# A nanobody against an MmcQ/YjbR family protein

A valine on one helix of the target, an MmcQ/YjbR family DNA-binding protein from Alphaproteobacteria, touched all three binding loops (CDRs) of the starting nanobody. It belonged to a small hydrophobic patch bordered by charged residues. All structures and outcomes described here are a structural model's predictions, plausible but never checked by experiment.

Target sequence: MTTRDLTNKICASLPGSENSDPWKDVGKSADHDGPRHDVWKIGGKMYACVGSKTPGVSVKTDSIETAQMLIDVGLGTKAPYFHRSWVLLNEDVDEDELRHRLIGAYKIIRGKLTKKAQAALPPFEG

Starting nanobody: DVQLQASGGGSVQAGGSLRLSCVASQNISSLYGIGWYRQVPGSQRERVALINRRGIIYAGSVEGRFTISRDNAKNSIYLQMNNLKPEDSAVYYCRAYLRGGYWGQGTQVTVSS

Predicted complex (target, then binder):
């Protein structure tokens, strides 16, 4: 199972989590029939992204310090085009760490939604 | 949780040596990283030396003078600090990385002119 497949499986299981491919969704990409992007959102806000050409998965973390820690210990690199609190996790990250980081990213972004937006989502107890 | 116990601090003249030790509560080979940080009052903690799964990282200011090592049988890491300078005076902390970062108690290092 690829990192993309595992990411998509985990993210699809999270309540209210939505997948999109912005290039295919808007019909503007020269890569329309090329490798897909998987952008994962909660309440319309991105928490994880698997790019079409860059290996690994970009995830939101709770701080610049956390992102730097993951880089320091060799689990990821700077996520291009994202704030420094995001990290690009390597493809060799184990499944348990990947799941932890995806669920963490989901919780961070879900918690930043308004109370009304959160109440409109299916419950999350994790 | 990883519990860490650091020791080996003390006072020494400039040019001297000290060896810091840190004992972990679990098998250190299962950690993503383990190493040493230091802090002078009023400053942020800075990374001194780190063992991760890809190798060893040193701060530029200590490279060639400090050596991090580990003993998996004793669940311990060490920091050999040679040619100490007054600017090395700080509280030294060990830190382990698993799901998050875990800190040990600090140990004071004081280097006199």
């Amino acid at each position: 199972m690829t990192t993309r497949d595992l990411t998509n499986k985990i993210c699809a299981s999270l309540p209210g989590s939505e997948n999109s491919d912005p290039w295919k969704d808007v019909g503007k990409s020269a890569d329309h029939d090329g490798p897909r992007h998987d952008v994962w959102k909660i309440g319309g806000k991105m928490y994880a992204c698997v790019g079409s050409k860059t290996p690994g998965v970009s995830v939101k973390t709770d701080s610049i310090e956390t992102a730097q820690m993951l880089i320091d210990v060799g689990l990821g690199t700077k996520a291009p085009y994202f704030h420094r609190s995001w990290v690009l996790l390597n493809e060799d990250v184990d499944e348990d760490e990947l799941r932890h980081r995806l669920i963490g990213a989901y919780k961070i972004i879900r918690g930043k939604l308004t109370k009304k937006a959160q109440a409109a989502l299916p419950p999350f107890e994790g | 949780d990883v519990q860490l116990q650091a020791s080996g601090g003390g006072s020494v003249q400039a040019g001297g040596s000290l060896r810091l030790s840190c004992v972990a509560s679990q098998n250190i080979s299962s950690l993503y990283g383990i190493g040493w940080y230091r802090q002078v009052p009023g400053s942020q903690r800075e990374r001194v030396a780190l063992i991760n799964r890809r190798g060893i990282i040193y701060a530029g200011s200590v490279e060639g003078r400090f050596t991090i090592s580990r003993d998996n049988a004793k669940n311990s890491i060490y920091l050999q600090m040679n040619n100490l300078k007054p600017e090395d005076s700080a509280v030294y902390y060990c830190r382990a990385y698993l799901r998050g970062g875990y800190w040990g108690q600090g140990t004071q290092v004081t280097v006199s002119s």

Numbering is sequential along each chain and follows no antibody scheme. On the target, Val73 formed the patch with Met69, Leu70 and Leu75, flanked by the acidic Asp72, Asp92, Asp94, Asp96 and Glu97 and by His100 and Arg101. Each candidate was made by editing the template, meaning the best design so far.

## 1. Tyr97Lys

Tyr97Lys, in CDR3, reduced predicted binding and was not kept. The tyrosine had rested against target Met69 and Val73, whereas the lysine candidate could not be placed with confidence. A charged, flexible chain was probably a poor substitute for an aromatic ring on this hydrophobic surface.

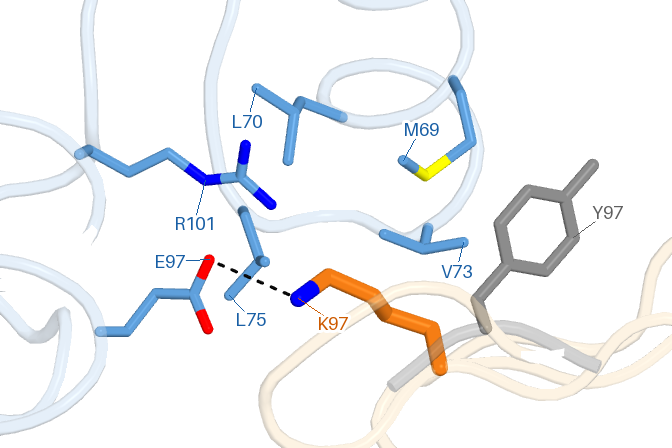
Tyr97Lys, with the old side chain in gray, the new one in orange and target residues, including Met69, Val73 and Glu97, in blue. In every panel, a dashed line is a polar contact in that particular model; the discussion ignores those that don't recur across predictions.

## 2. Arg99His

With Arg99His in CDR3, the modelled interface improved, and this candidate became the template. Arginine had packed against target Asp96 and His100 and formed a salt bridge with Glu97. Histidine packed against all three and hydrogen-bonded to Glu97, while its backbone hydrogen bond moved from target Arg101 to His100.

Binder Tyr97 also gained contacts with target Leu70 and Leu75 and a hydrogen bond to Glu97. The compact ring may have let the loop settle closer, outweighing the lost salt bridge.

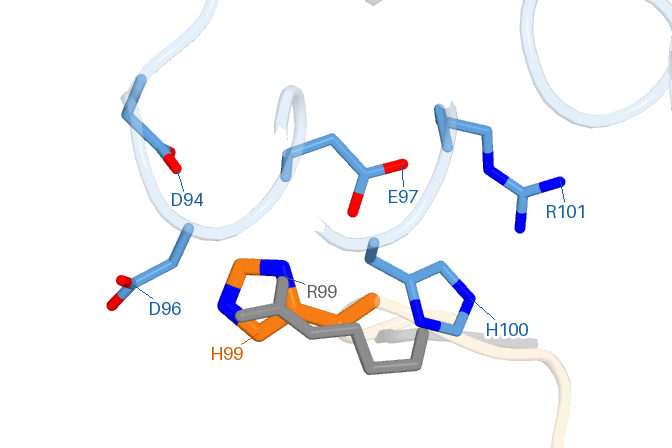
Arg99His beside target Asp96, Glu97, His100 and Arg101.

## 3. Gly33Lys

The CDR1 edit Gly33Lys was predicted to be severely damaging, so the template stood. Glycine had only grazed target Val73, and no reliable pose emerged with lysine. Since glycine has no side chain, its light contact may have marked a tight space with no room for a long, charged residue.

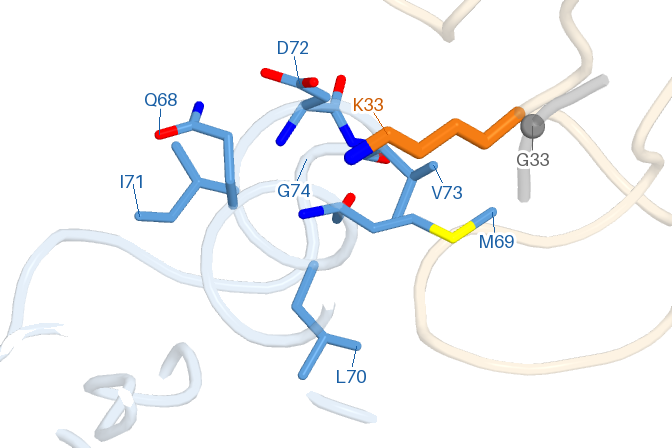
Gly33Lys laid onto the template's pose, near target Met69, Asp72 and Val73.

## 4. Arg95Ile

Arg95Ile, at the base of CDR3, left predicted binding essentially unchanged and was not adopted. Both side chains lay against target Met69, and binder Trp103 gained a contact with that methionine. The more hydrophobic arrangement brought no evident net benefit.

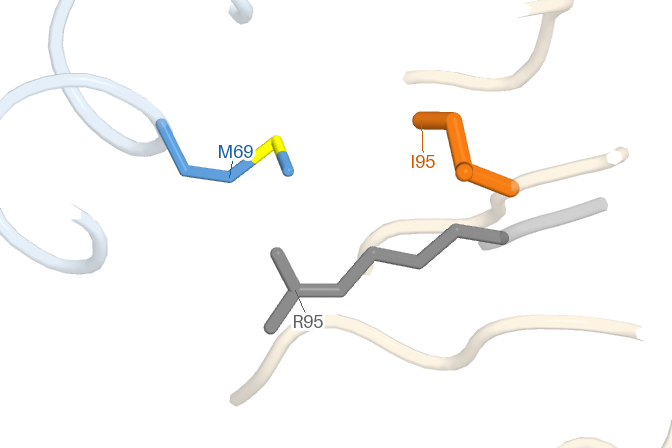
Arg95Ile next to target Met69.

## 5. Tyr32Trp

Predicted affinity fell sharply with Tyr32Trp in CDR1, and the edit was discarded. Tyrosine had covered target Val73 and Leu75 while hydrogen-bonding to Asp94, spanning the patch and its polar rim. The tryptophan candidate had no dependable pose. Its larger ring, which lacks the hydroxyl, probably could not reproduce that fit.

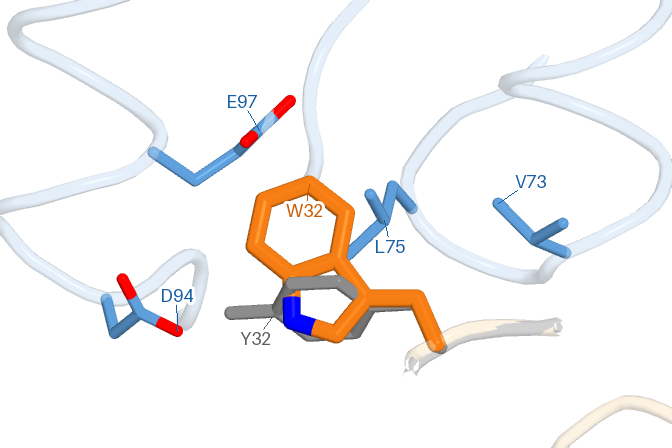
Tyr32Trp laid onto the template's pose, with target Val73, Leu75, Asp94 and Glu97.

## 6. Asn52Ile

The candidate carrying Asn52Ile in CDR2 was predicted to bind more weakly and was set aside. Isoleucine preserved the contact with target Val73 but lost asparagine's hydrogen bond to the Asp72 backbone. Binder Leu50 also lost its packing against that aspartate. A branched, wholly nonpolar side chain may have sat awkwardly at this polar edge and disturbed its neighbour.

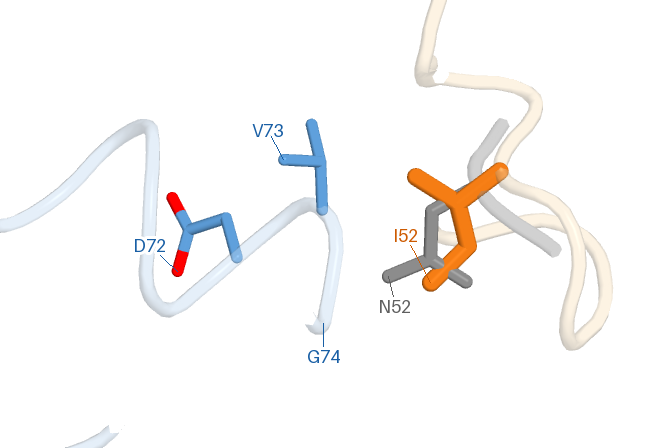
Asn52Ile beside target Asp72, Val73 and Gly74.

## 7. Arg95Ser

Arg95Ser in CDR3 was predicted to be advantageous and joined His99 in the template. Serine only brushed target Met69, where arginine had packed, and the binder's framework residue Trp103 now lay against the methionine. Isoleucine had gained the same Trp103 contact without benefit, so that contact alone did not explain the result. A small residue here may have relieved crowding.

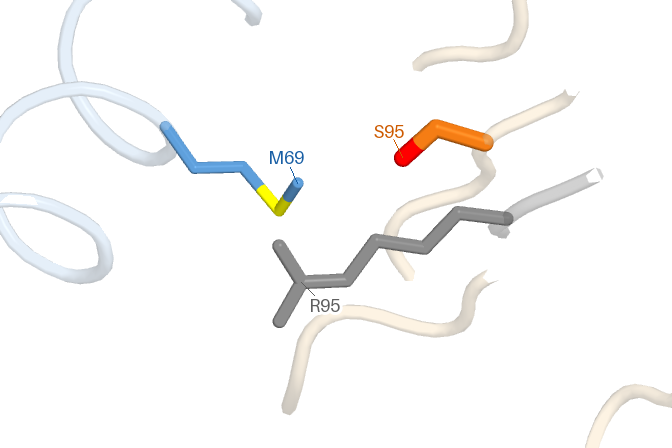
Arg95Ser next to target Met69.

## 8. Gly100Glu

Predicted affinity rose with Gly100Glu in CDR3, and the edit was carried forward. Glycine had scarcely reached target Arg101. Glutamate formed a salt bridge with it and both packed against and hydrogen-bonded to target His100. Binder His99 added a backbone hydrogen bond to target Arg101 as well. A carboxylate appeared to suit this basic corner of an otherwise acidic rim, a reminder to read charge locally.

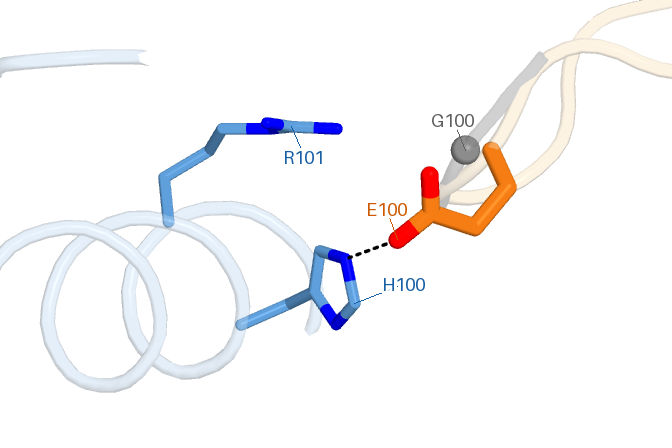
Gly100Glu with target His100 and Arg101.

## 9. Arg54Lys

Arg54Lys in CDR2 was predicted to be tolerated, with no clear gain, and the template kept arginine. In this template the arginine made only glancing contact with target Gly74, and lysine was similarly peripheral to Gly74 and Asn90. Exchanging two positive residues so lightly engaged presumably altered little.

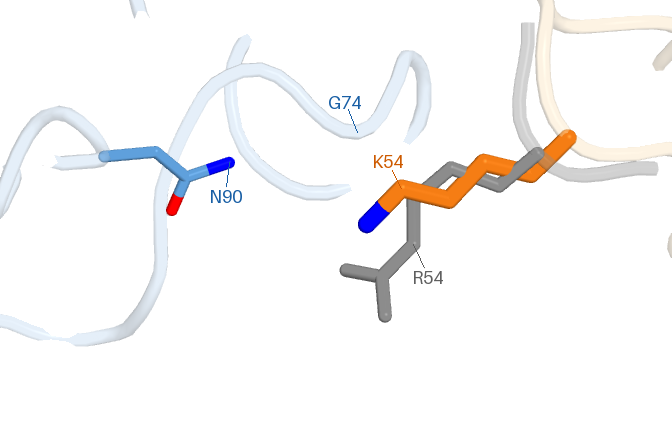
Arg54Lys near target Gly74 and Asn90.

## 10. His99Lys

The modelled interface deteriorated with His99Lys in CDR3, so histidine stayed. Lysine retained the backbone hydrogen bonds to target His100 and Arg101 and the packing against His100. It lost the contacts with target Asp96 and Glu97, including the hydrogen bond to the latter. Positive charge near these acids apparently could not replace the fit of the ring.

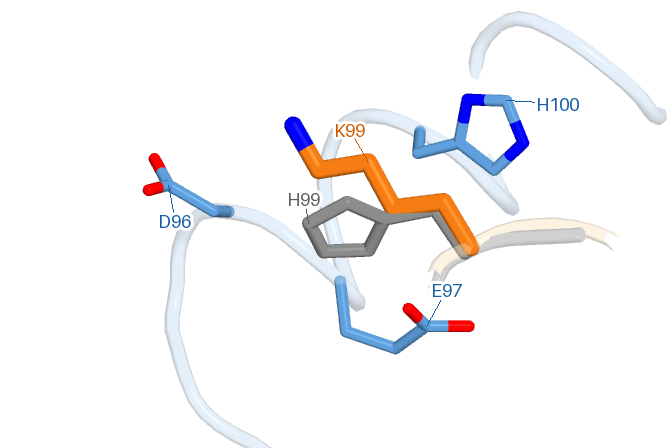
His99Lys beside target Asp96, Glu97 and His100.

## 11. Tyr97Trp

Tyr97Trp in CDR3 reduced predicted binding and was dropped. By now the tyrosine touched target Met69, Leu70, Val73, Leu75 and Glu97 and hydrogen-bonded to Glu97 and Arg101. Tryptophan kept only the first three contacts, although binder Tyr37 gained one with target Met69. The position seemed to favor a ring on the patch together with a hydroxyl reaching the charged residues beyond it.

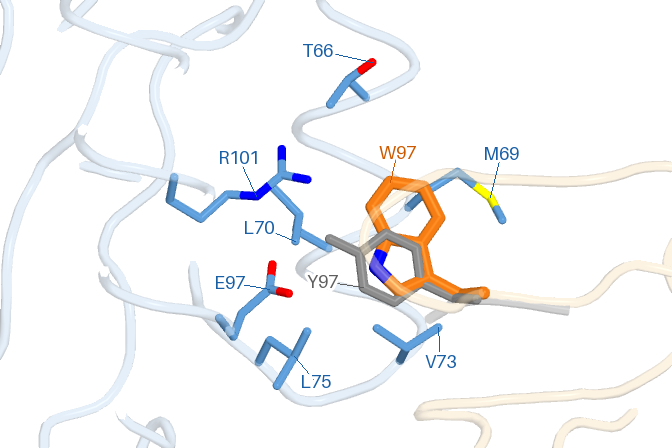
Tyr97Trp among target Met69, Leu70, Val73, Leu75, Glu97 and Arg101.

## 12. Tyr32Phe

With Tyr32Phe in CDR1, the nanobody was predicted to bind more weakly, and tyrosine was retained. Phenylalanine lay against target Leu75 and Glu97, but the packing against Val73 and Asp94 and the hydrogen bond to Asp94 were gone. Because the two residues differ only by a hydroxyl, that group probably both supplied a bond and held the ring in position.

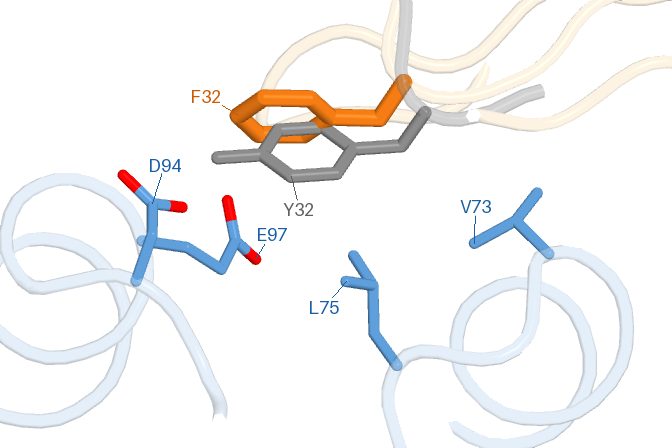
Tyr32Phe with target Val73, Leu75, Asp94 and Glu97.

## 13. Arg53Leu

Predicted binding was about the same after Arg53Leu in CDR2, and the template did not change. A faint contact with target Asp94 gave way to faint contacts with Val73 and Leu75. Leucine matched the chemistry of the patch but probably sat too far out to profit from it.

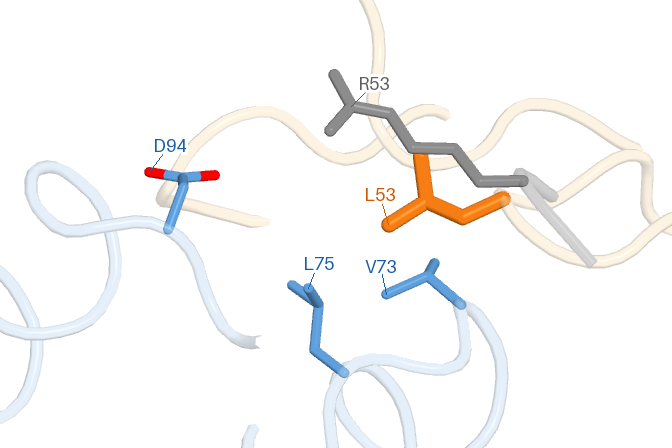
Arg53Leu near target Val73, Leu75 and Asp94.

## 14. Asn52Arg

The Asn52Arg candidate, edited in CDR2, was predicted to bind more tightly and became the template. Like isoleucine, arginine kept the contact with target Val73 and gave up the hydrogen bond to the Asp72 backbone, so that bond was dispensable in the model. The contacts did not explain the gain. Longer-range attraction to the acidic rim was one possibility.

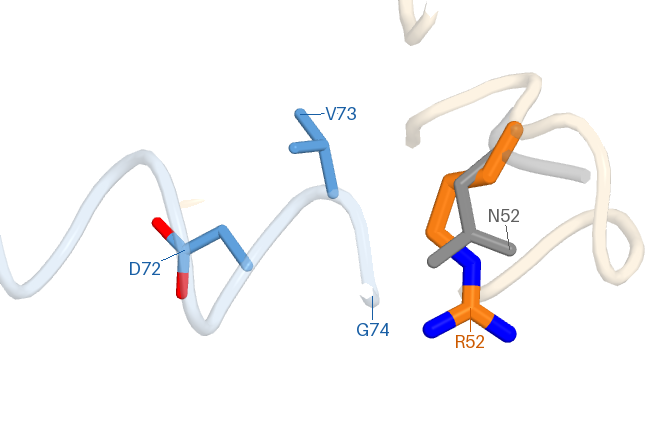
Asn52Arg beside target Asp72, Val73 and Gly74.

## 15. His99Arg

His99Arg, which restored the starting residue in CDR3, was predicted to be damaging and was not kept. Arginine made salt bridges with target Asp96 and Glu97 and preserved both backbone hydrogen bonds, but it no longer packed against Glu97. Histidine had now outperformed arginine in two backgrounds and lysine in one, suggesting that shape mattered more here than charge pairing.

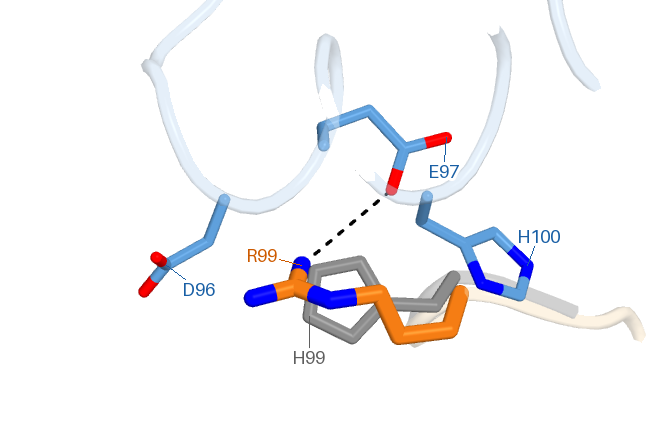
His99Arg with target Asp96, Glu97 and His100.

## 16. Arg54Lys

Tried again on the template containing Arg52, Arg54Lys left predicted affinity about level and was not adopted. Binder Arg54 now formed a salt bridge with target Asp92 and a hydrogen bond to the Gly74 backbone. Lysine kept only the salt bridge, which suggested that the hydrogen bond contributed little.

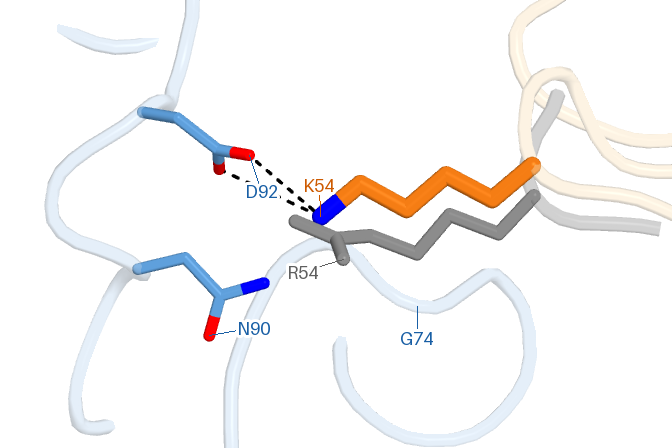
Arg54Lys near target Gly74, Asn90 and Asp92.

## The final design

The best design was candidate 14, carrying Asn52Arg + Arg95Ser + Arg99His + Gly100Glu. Its predicted binding was greatly improved over the start, and its interface was modelled with confidence.

Final sequence: DVQLQASGGGSVQAGGSLRLSCVASQNISSLYGIGWYRQVPGSQRERVALIRRRGIIYAGSVEGRFTISRDNAKNSIYLQMNNLKPEDSAVYYCSAYLHEGYWGQGTQVTVSS

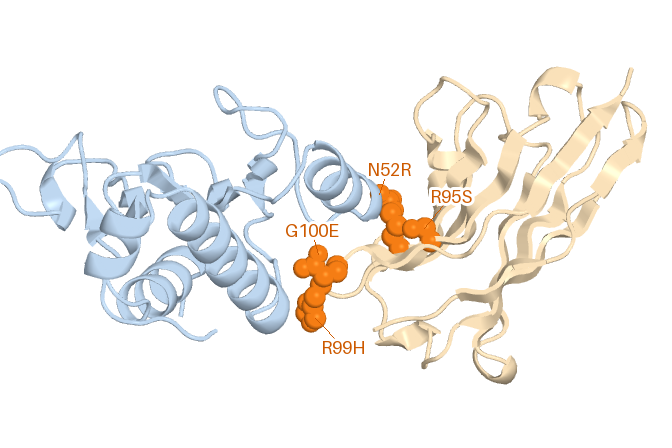
The whole final complex, with the target in pale blue, the binder in pale orange and the side chains that differ from the start as orange spheres.

## What this target wants from a binder

The predictions favored tyrosines at binder positions 32 and 97, with rings covering the hydrophobic patch and hydroxyls reaching its rim. Tyr32 bonded to target Asp94, and Tyr97 to target Glu97 and Arg101. Elsewhere in CDR3, they favored histidine at 99 against target Asp96, Glu97 and His100, glutamate at 100 facing target His100 and Arg101, and a small serine at 95, with binder Trp103 on target Met69.

In CDR2, arginine was preferred at 52, while 53 tolerated leucine and 54 tolerated lysine. The binder's framework residues Tyr37 and Arg47, together with Leu50, engaged target Asp72 in the final model, although no edit tested them.

The predictions argued most strongly against tryptophan at binder position 32 and lysine in place of Gly33. They also disfavored phenylalanine at 32, isoleucine at 52, lysine or tryptophan at 97, and long positive side chains at 99, despite the target's nearby acids.